# Fitting a minibinder to the strand edge of a cold-shock domain

The surface this binder covers is an exposed β-strand and its surroundings, where methionines and other nonpolar side chains lie between lysine-bearing loops. It belongs to a cold-shock domain (CSD) protein from Ligilactobacillus agilis, and the binder is a 90-residue miniprotein. Every structure here is computed, and so is every gain, loss or tie; none is measured.

Target sequence: MLTGVIDTFETEKGYGFIKPDDSRDKVFMYYTALKQGDFKTLSPGQKVKFLIMEGKKGPQAVMVELID

Starting binder: DPPLSFEEPKEKMEEFVKNVDPKRDVEDIADDFLKKFIEFLKRVPNGKLPEDAEESAKKILEKVFSELKEKLGDDKLELHVEGGRISFSV

Co-folded model of the target and the binder:
């Protein structure tokens, strides 16, 4: 799995971005990508592990889990 | 709780392949398959897996993807799982 940090998350709209540790490009995520926990507690700088799904609409983070 | 069996997620993926309309746009079919694959991954425990369980999951995925390629006709559809990225090429 990849690692990174929450860059932004708009809780009212239910989406945000992750800044991967090894990439300059931010990755979009929907709140439903969060594997466990409440997306309303996401905040910038939280460390995460995740996968990138490259579908028809482009890349997005999936299987997002908070890590300490 | 006992670990989830791979048979139920495997059956769901095989049902997807069985019911796919081969006249649909291959990019749409690939996108739907990828979504089902992510659902399958959610059932794999994130903790330390037994070596046979991880190998079994890979074999199931390869088999189901091969069945999808066969049903759609030909071989330009490829699944890529590499370095924490999951994609299709067509």
């Amino acid at each position: 799995m990849l690692t990174g940090v929450i860059d932004t998350f708009e809780t009212e709209k239910g989406y945000g971005f992750i800044k991967p540790d090894d990439s300059r490009d931010k990755v979009f995520m929907y709140y439903t990508a969060l594997k466990q926990g409440d997306f309303k507690t996401l905040s910038p700088g939280q460390k995460v592990k995740f996968l990138i799904m490259e579908g028809k609409k482009g890349p997005q983070a999936v299987m997002v889990e908070l890590i300490d | 709780d006992p670990p989830l069996s791979f048979e139920e997620p495997k059956e769901k993926m095989e049902e997807f392949v069985k019911n796919v309309d081969p006249k649909r746009d291959v990019e749409d079919i690939a996108d739907d398959f990828l979504k089902k694959f992510i659902e399958f991954l959610k059932r794999v425990p994130n903790g330390k897996l037994p070596e046979d369980a991880e190998e079994s999951a890979k074999k199931i995925l390869e088999k189901v993807f091969s069945e999808l390629k066969e049903k759609l006709g030909d071989d330009k559809l490829e699944l890529h799982v590499e370095g924490g990225r999951i994609s299709f090429s067509v």

At the start, the binder's helix 2 lays Leu34 and Ile38 over target Met53, with Ile38 also reaching Val62. On the same helix, Asp28 and Asp31 engage target Lys56. Binder Gly84 and Ile86 pair with the target strand through backbone hydrogen bonds to its Ile52 and Glu54. Each round applies one or two swaps to the running best, initially this design, and compares the result with it.

## Helix 2 and strand 2

Round 1 combines D31A in helix 2 with R85G in strand 2, and predicted binding is much weaker. Binder Asp31 normally rests against target Lys56 and hydrogen-bonds to its backbone, while binder Arg85 lies on target Ile52 and forms a salt bridge with target Glu54. The variant cannot be placed on the target with any confidence. Alanine has no side-chain acceptor, and glycine removes the charge and tends to loosen a strand, so either swap could be responsible.

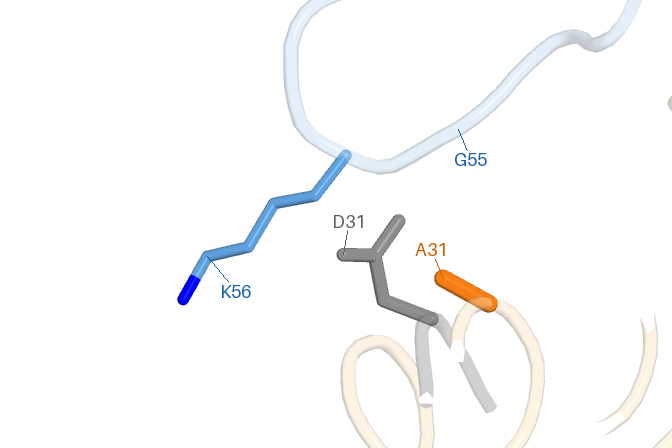
D31A near target Gly55 and Lys56, with the variant laid onto the earlier pose; the old side chain is gray, the new one orange and the target's residues blue. In every panel, a dashed line is a polar contact in that particular model; the discussion ignores those that don't recur across predictions.

Round 2 reverses a charge on helix 2 with K42E, which scores far above the starting design. The lysine leaned on target Met63, whereas the glutamate sits against target Thr32 and hydrogen-bonds to it. Elsewhere, binder Glu27 now meets target Lys56 and binder Phe37 meets target Met53, although binder Lys35 comes near the similarly charged target Lys57. My reading is that an acceptor for the threonine helps seat the whole helix. K42E is carried forward.

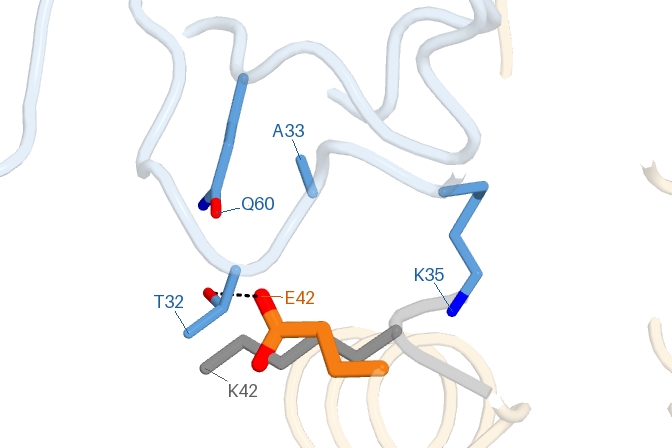
K42E with target Thr32, Ala33, Lys35 and Gln60, the old binder laid onto the new pose.

## The loop after helix 2, and helix 3

Round 3 pairs L49F in the loop with A57E in helix 3, and the variant comes out far behind in the prediction. Binder Leu49 fits among target Lys35, Met63 and Glu65, with a backbone hydrogen bond to the last of these. Phenylalanine gives all that up and only grazes target Leu51. Binder Ala57 brushed target Met63, but glutamate finds no lasting partner. Helix 2 also loses the Glu27 and Phe37 contacts and the bond to target Thr32. A bulky ring or a charge beside methionine could each disturb the fit, and this round cannot separate them.

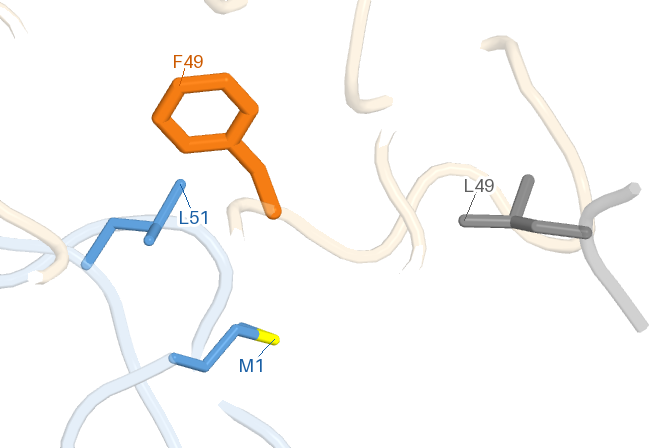
L49F with target Met1 and Leu51, the old binder laid onto the new pose.

With N46L, in the same loop, round 4 is predicted to bind worse. The asparagine only skims target Lys35, and leucine does little more, skimming target Leu34 as well. Binder Leu41 gains contact with target Val62, and binder Lys35 moves away from target Lys57. Both changes look helpful, so the contacts don't explain the loss.

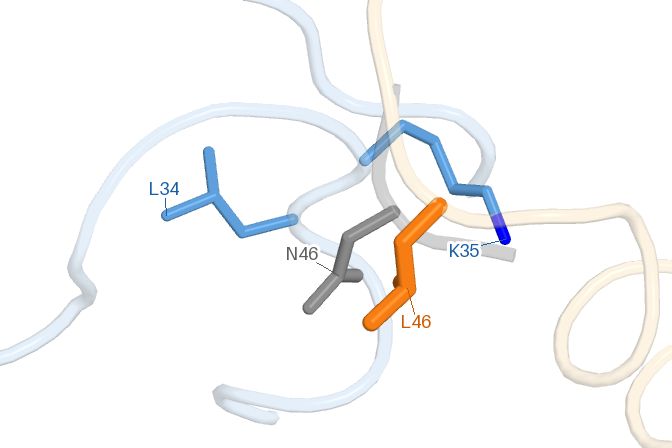
N46L beside target Leu34 and Lys35.

Round 5 puts V44P into the loop, a swap expected to reduce affinity. Binder Val44 makes a backbone hydrogen bond to target Lys35, and proline keeps no stable contact there. Proline lacks an amide hydrogen and restricts the backbone, either of which could cost that bond.

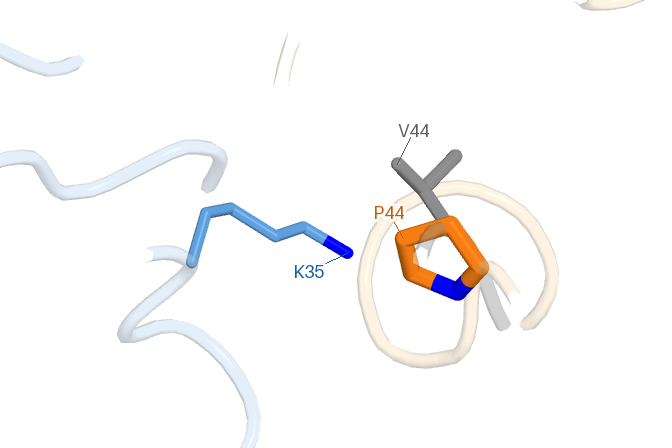
V44P beside target Lys35.

## Acidic and aromatic side chains on the helices

In round 6, E27L and E42A together, both on helix 2, score far below the running best. Leucine abandons the contact that Glu27 made with target Lys56. Alanine cannot hydrogen-bond to target Thr32 and merely brushes target Lys35. Losing two acids that face a lysine-rich surface plausibly hurts, but the share of each is unknown.

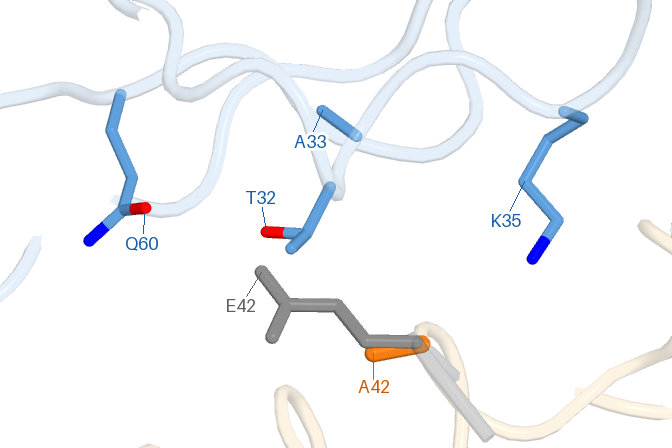
E42A with target Thr32, Ala33, Lys35 and Gln60.

Round 7 makes E54L in helix 3, and predicted binding is weaker. Binder Glu54 lies against target Met1 and Leu51 and hydrogen-bonds to the Met1 backbone. Leucine might seem suited to those nonpolar neighbours, yet it hardly reaches them and cannot make the bond. Binder Glu42 also lets go of target Thr32. The glutamate probably supplies both reach and a polar anchor at the target's N-terminus.

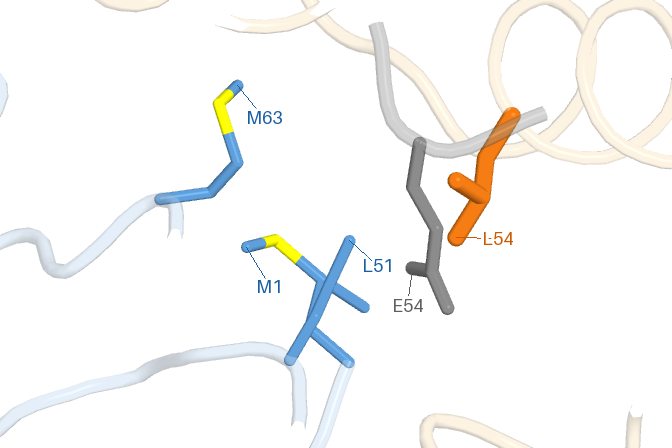
E54L with target Met1, Leu51 and Met63.

F37Q, the helix 2 swap in round 8, is predicted to bind much worse. Binder Phe37 rests on target Met53, a favorable pairing of aromatic ring and sulfur-containing side chain. With polar glutamine there, the model settles on no reliable binding arrangement. The ring may support the binder's own core as well as the interface.

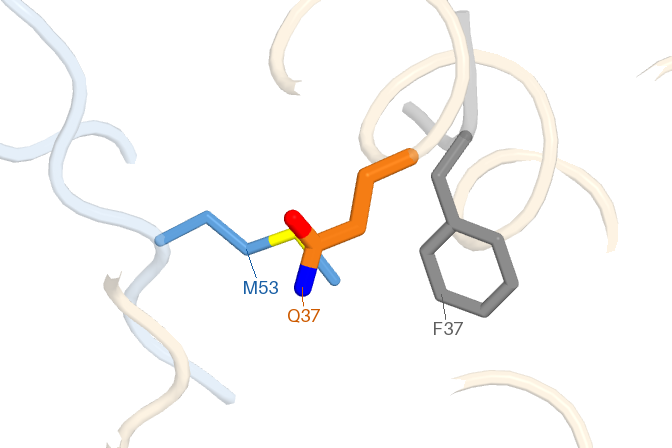
F37Q near target Met53, with the variant laid onto the earlier pose.

Round 9 returns to helix 3 with E54R, which comes out behind in the prediction. The arginine touches target Met1, Lys49 and Met63 and forms a salt bridge with target Glu65. Binder Leu41 also gains target Val62, and binder Glu42 adds a backbone bond to target Lys35. However, the hydrogen bond to the Met1 backbone is gone, and the new positive charge sits near target Lys49. Those costs appear to outweigh the added contacts.

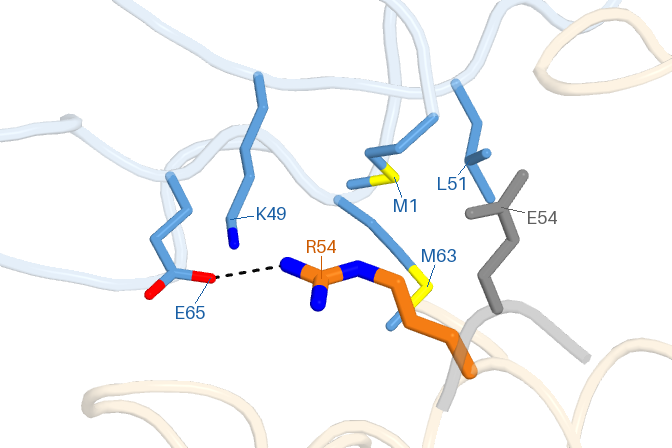
E54R among target Met1, Lys49, Leu51, Met63 and Glu65.

Round 10 keeps position 37 nonpolar with F37L, and the variant scores far below the running best. Leucine still contacts target Met53, but the surroundings shift. Binder Ile38 reaches target Gln60, binder Glu42 and Asn46 engage target Lys35, and binder Glu27 leaves target Lys56. The contacts alone hardly account for so large a drop. Taken with F37Q, it suggests that the ring's size and flat shape matter, beyond simple hydrophobicity.

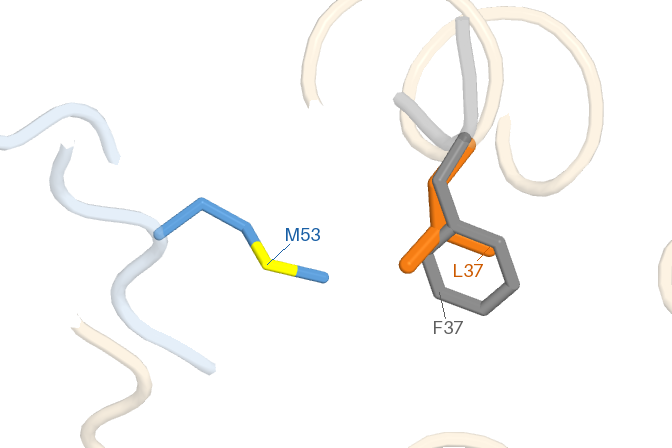
F37L against target Met53.

Round 11 combines L49Y in the loop with E54M in helix 3, and is expected to reduce affinity. Tyrosine holds none of the contacts that binder Leu49 had with target Lys35, Met63 and Glu65. Methionine lies against target Leu51 and Met63 but lacks the bond to Met1. Binder Asn46 moves onto target Lys35 without making up the difference. Neither swap is isolated, although every replacement tried for binder Glu54 loses the same hydrogen bond.

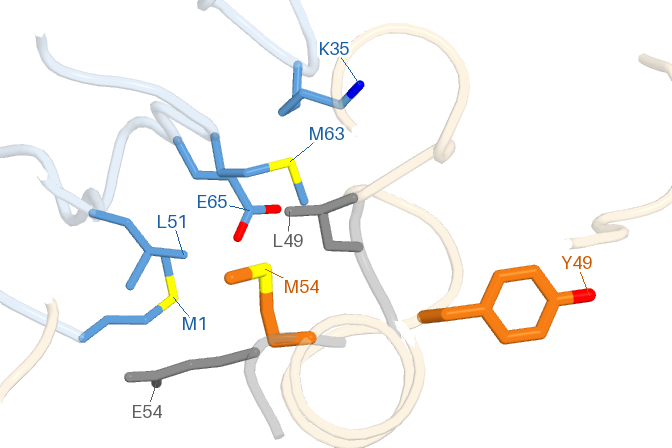
E54M and L49Y with target Met1, Lys35, Leu51, Met63 and Glu65.

## Around target Lys56 and Thr32

Round 12 lengthens a helix 2 side chain by one carbon with D31E, and predicted binding is much weaker. The charge is unchanged, but glutamate only grazes target Lys56 and misses the backbone hydrogen bond that aspartate made. Further along, binder Phe37 leaves target Met53, and binder Glu42 loses its bond to target Thr32 while meeting Met63. The site seems to need a carboxylate at exactly aspartate's reach.

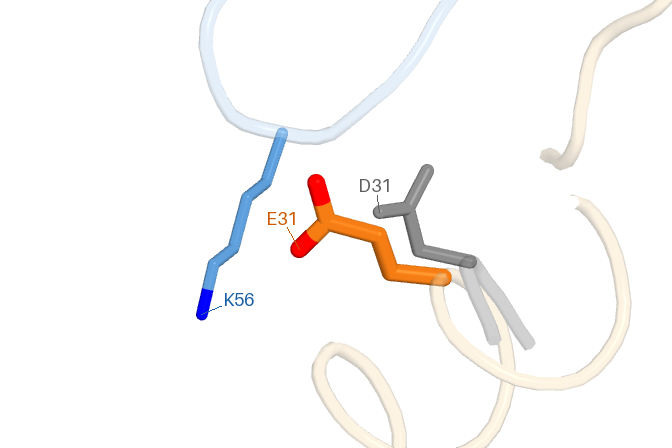
D31E beside target Lys56, the old binder laid onto the new pose.

E42L, also on helix 2, puts round 13 far behind in the prediction. Leucine leaves target Thr32 for Met63, the partner of the original lysine. Binder Glu27 and Phe37 lose their contacts, and binder Val44 loses its backbone bond to target Lys35. This single swap supports the inference from round 2 that the glutamate helps position the whole helix, which nonpolar contact with Met63 does not achieve.

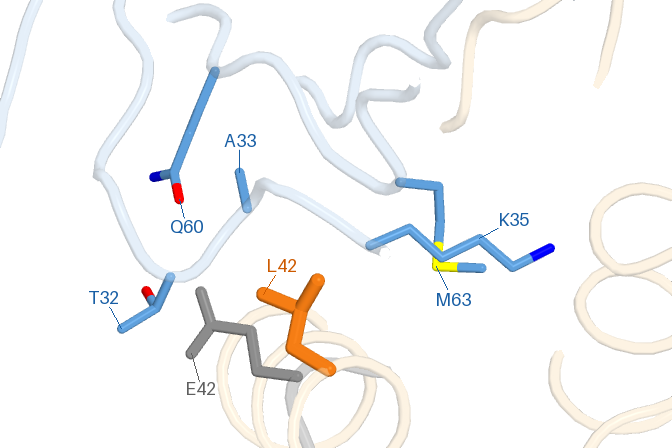
E42L with target Thr32, Ala33, Lys35, Gln60 and Met63.

Round 14 shrinks two side chains, with E27D in helix 2 and F88L in strand 2, and is predicted to bind worse. The shorter aspartate keeps only a glancing contact with target Lys56. Binder Phe88 lightly touched target Glu54, Gly55 and Lys56, while leucine skims just Glu54. Both swaps thin the coverage of this loop, and either may contribute.

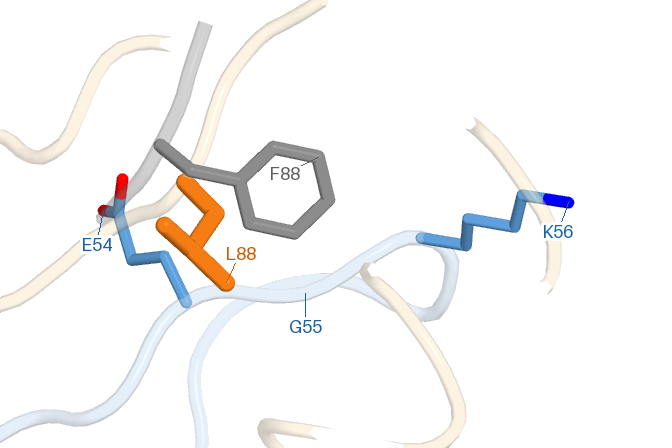
F88L near target Glu54, Gly55 and Lys56.

## The Lys35 contact and the supporting helices

Round 15 brings V44I in the loop and A53S in helix 3, and scores above the running best. Isoleucine keeps the backbone bond to target Lys35 and adds contact with that residue, whose long aliphatic stem suits a nonpolar neighbour. Serine brushes target Met63 just as alanine did. Binder Leu34 gains target Glu54, and binder Leu41 settles onto target Met53 and Val62. The visible local change is at position 44, but the credit belongs to the pair, and both are carried forward.

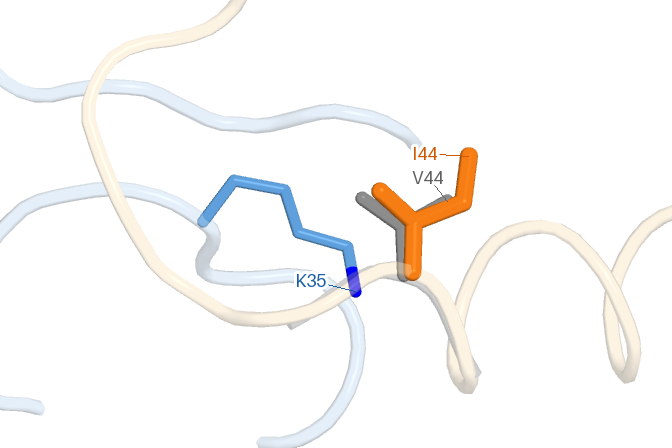
V44I beside target Lys35.

Round 16 makes P9V in helix 1, which is expected to enhance affinity. Neither residue has a persistent contact with the target, so the interface offers no explanation. Replacing proline may let the helix form more regularly, though that is only an inference. P9V is kept.

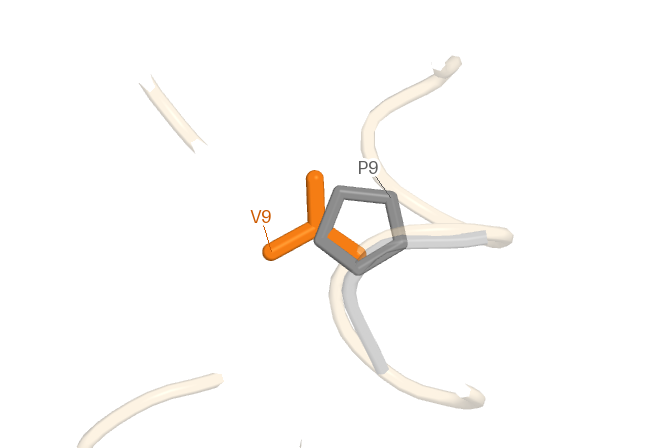
P9V, with no target residue close enough to be drawn.

## The whole interface

The overall best design carries P9V, K42E, V44I and A53S. It comes out far ahead of the start in the prediction, and its interface is modelled with confidence.

Final binder: DPPLSFEEVKEKMEEFVKNVDPKRDVEDIADDFLKKFIEFLERIPNGKLPEDSEESAKKILEKVFSELKEKLGDDKLELHVEGGRISFSV

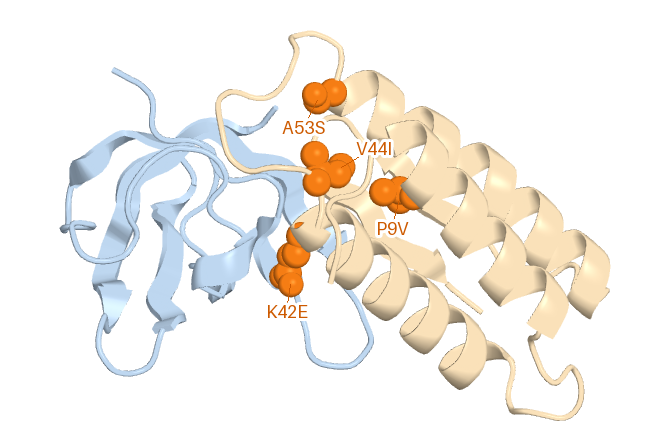
The final complex, with the target pale blue, the binder pale orange and the side chains that differ from the start as orange spheres.

The predictions favor a nonpolar center held in place by precisely positioned acids. Binder Leu34, Phe37, Ile38, Leu41 and Ile86 cover target Met53, with the aromatic ring preferred at position 37. Binder Gly84 and Ile86 maintain the backbone pairing along the target's strand.

Around that center, the favored acids are a short aspartate at binder position 31 for the backbone of target Lys56, a glutamate at 42 for target Thr32, and a glutamate at 54 for the backbone of target Met1. Binder Glu27 and Asp28 also attend target Lys56. The binder's loop holds target Lys35 through backbone bonds from Ile44 and Gly47, while Leu49 fits between target Lys35, Met63 and Glu65.

The predictions argue against trading the anchoring acids for nonpolar or basic residues, lengthening Asp31, removing the ring at 37, or placing proline at 44 or leucine at 46. Aromatics at binder position 49 also look unpromising, although they are only tried alongside other swaps.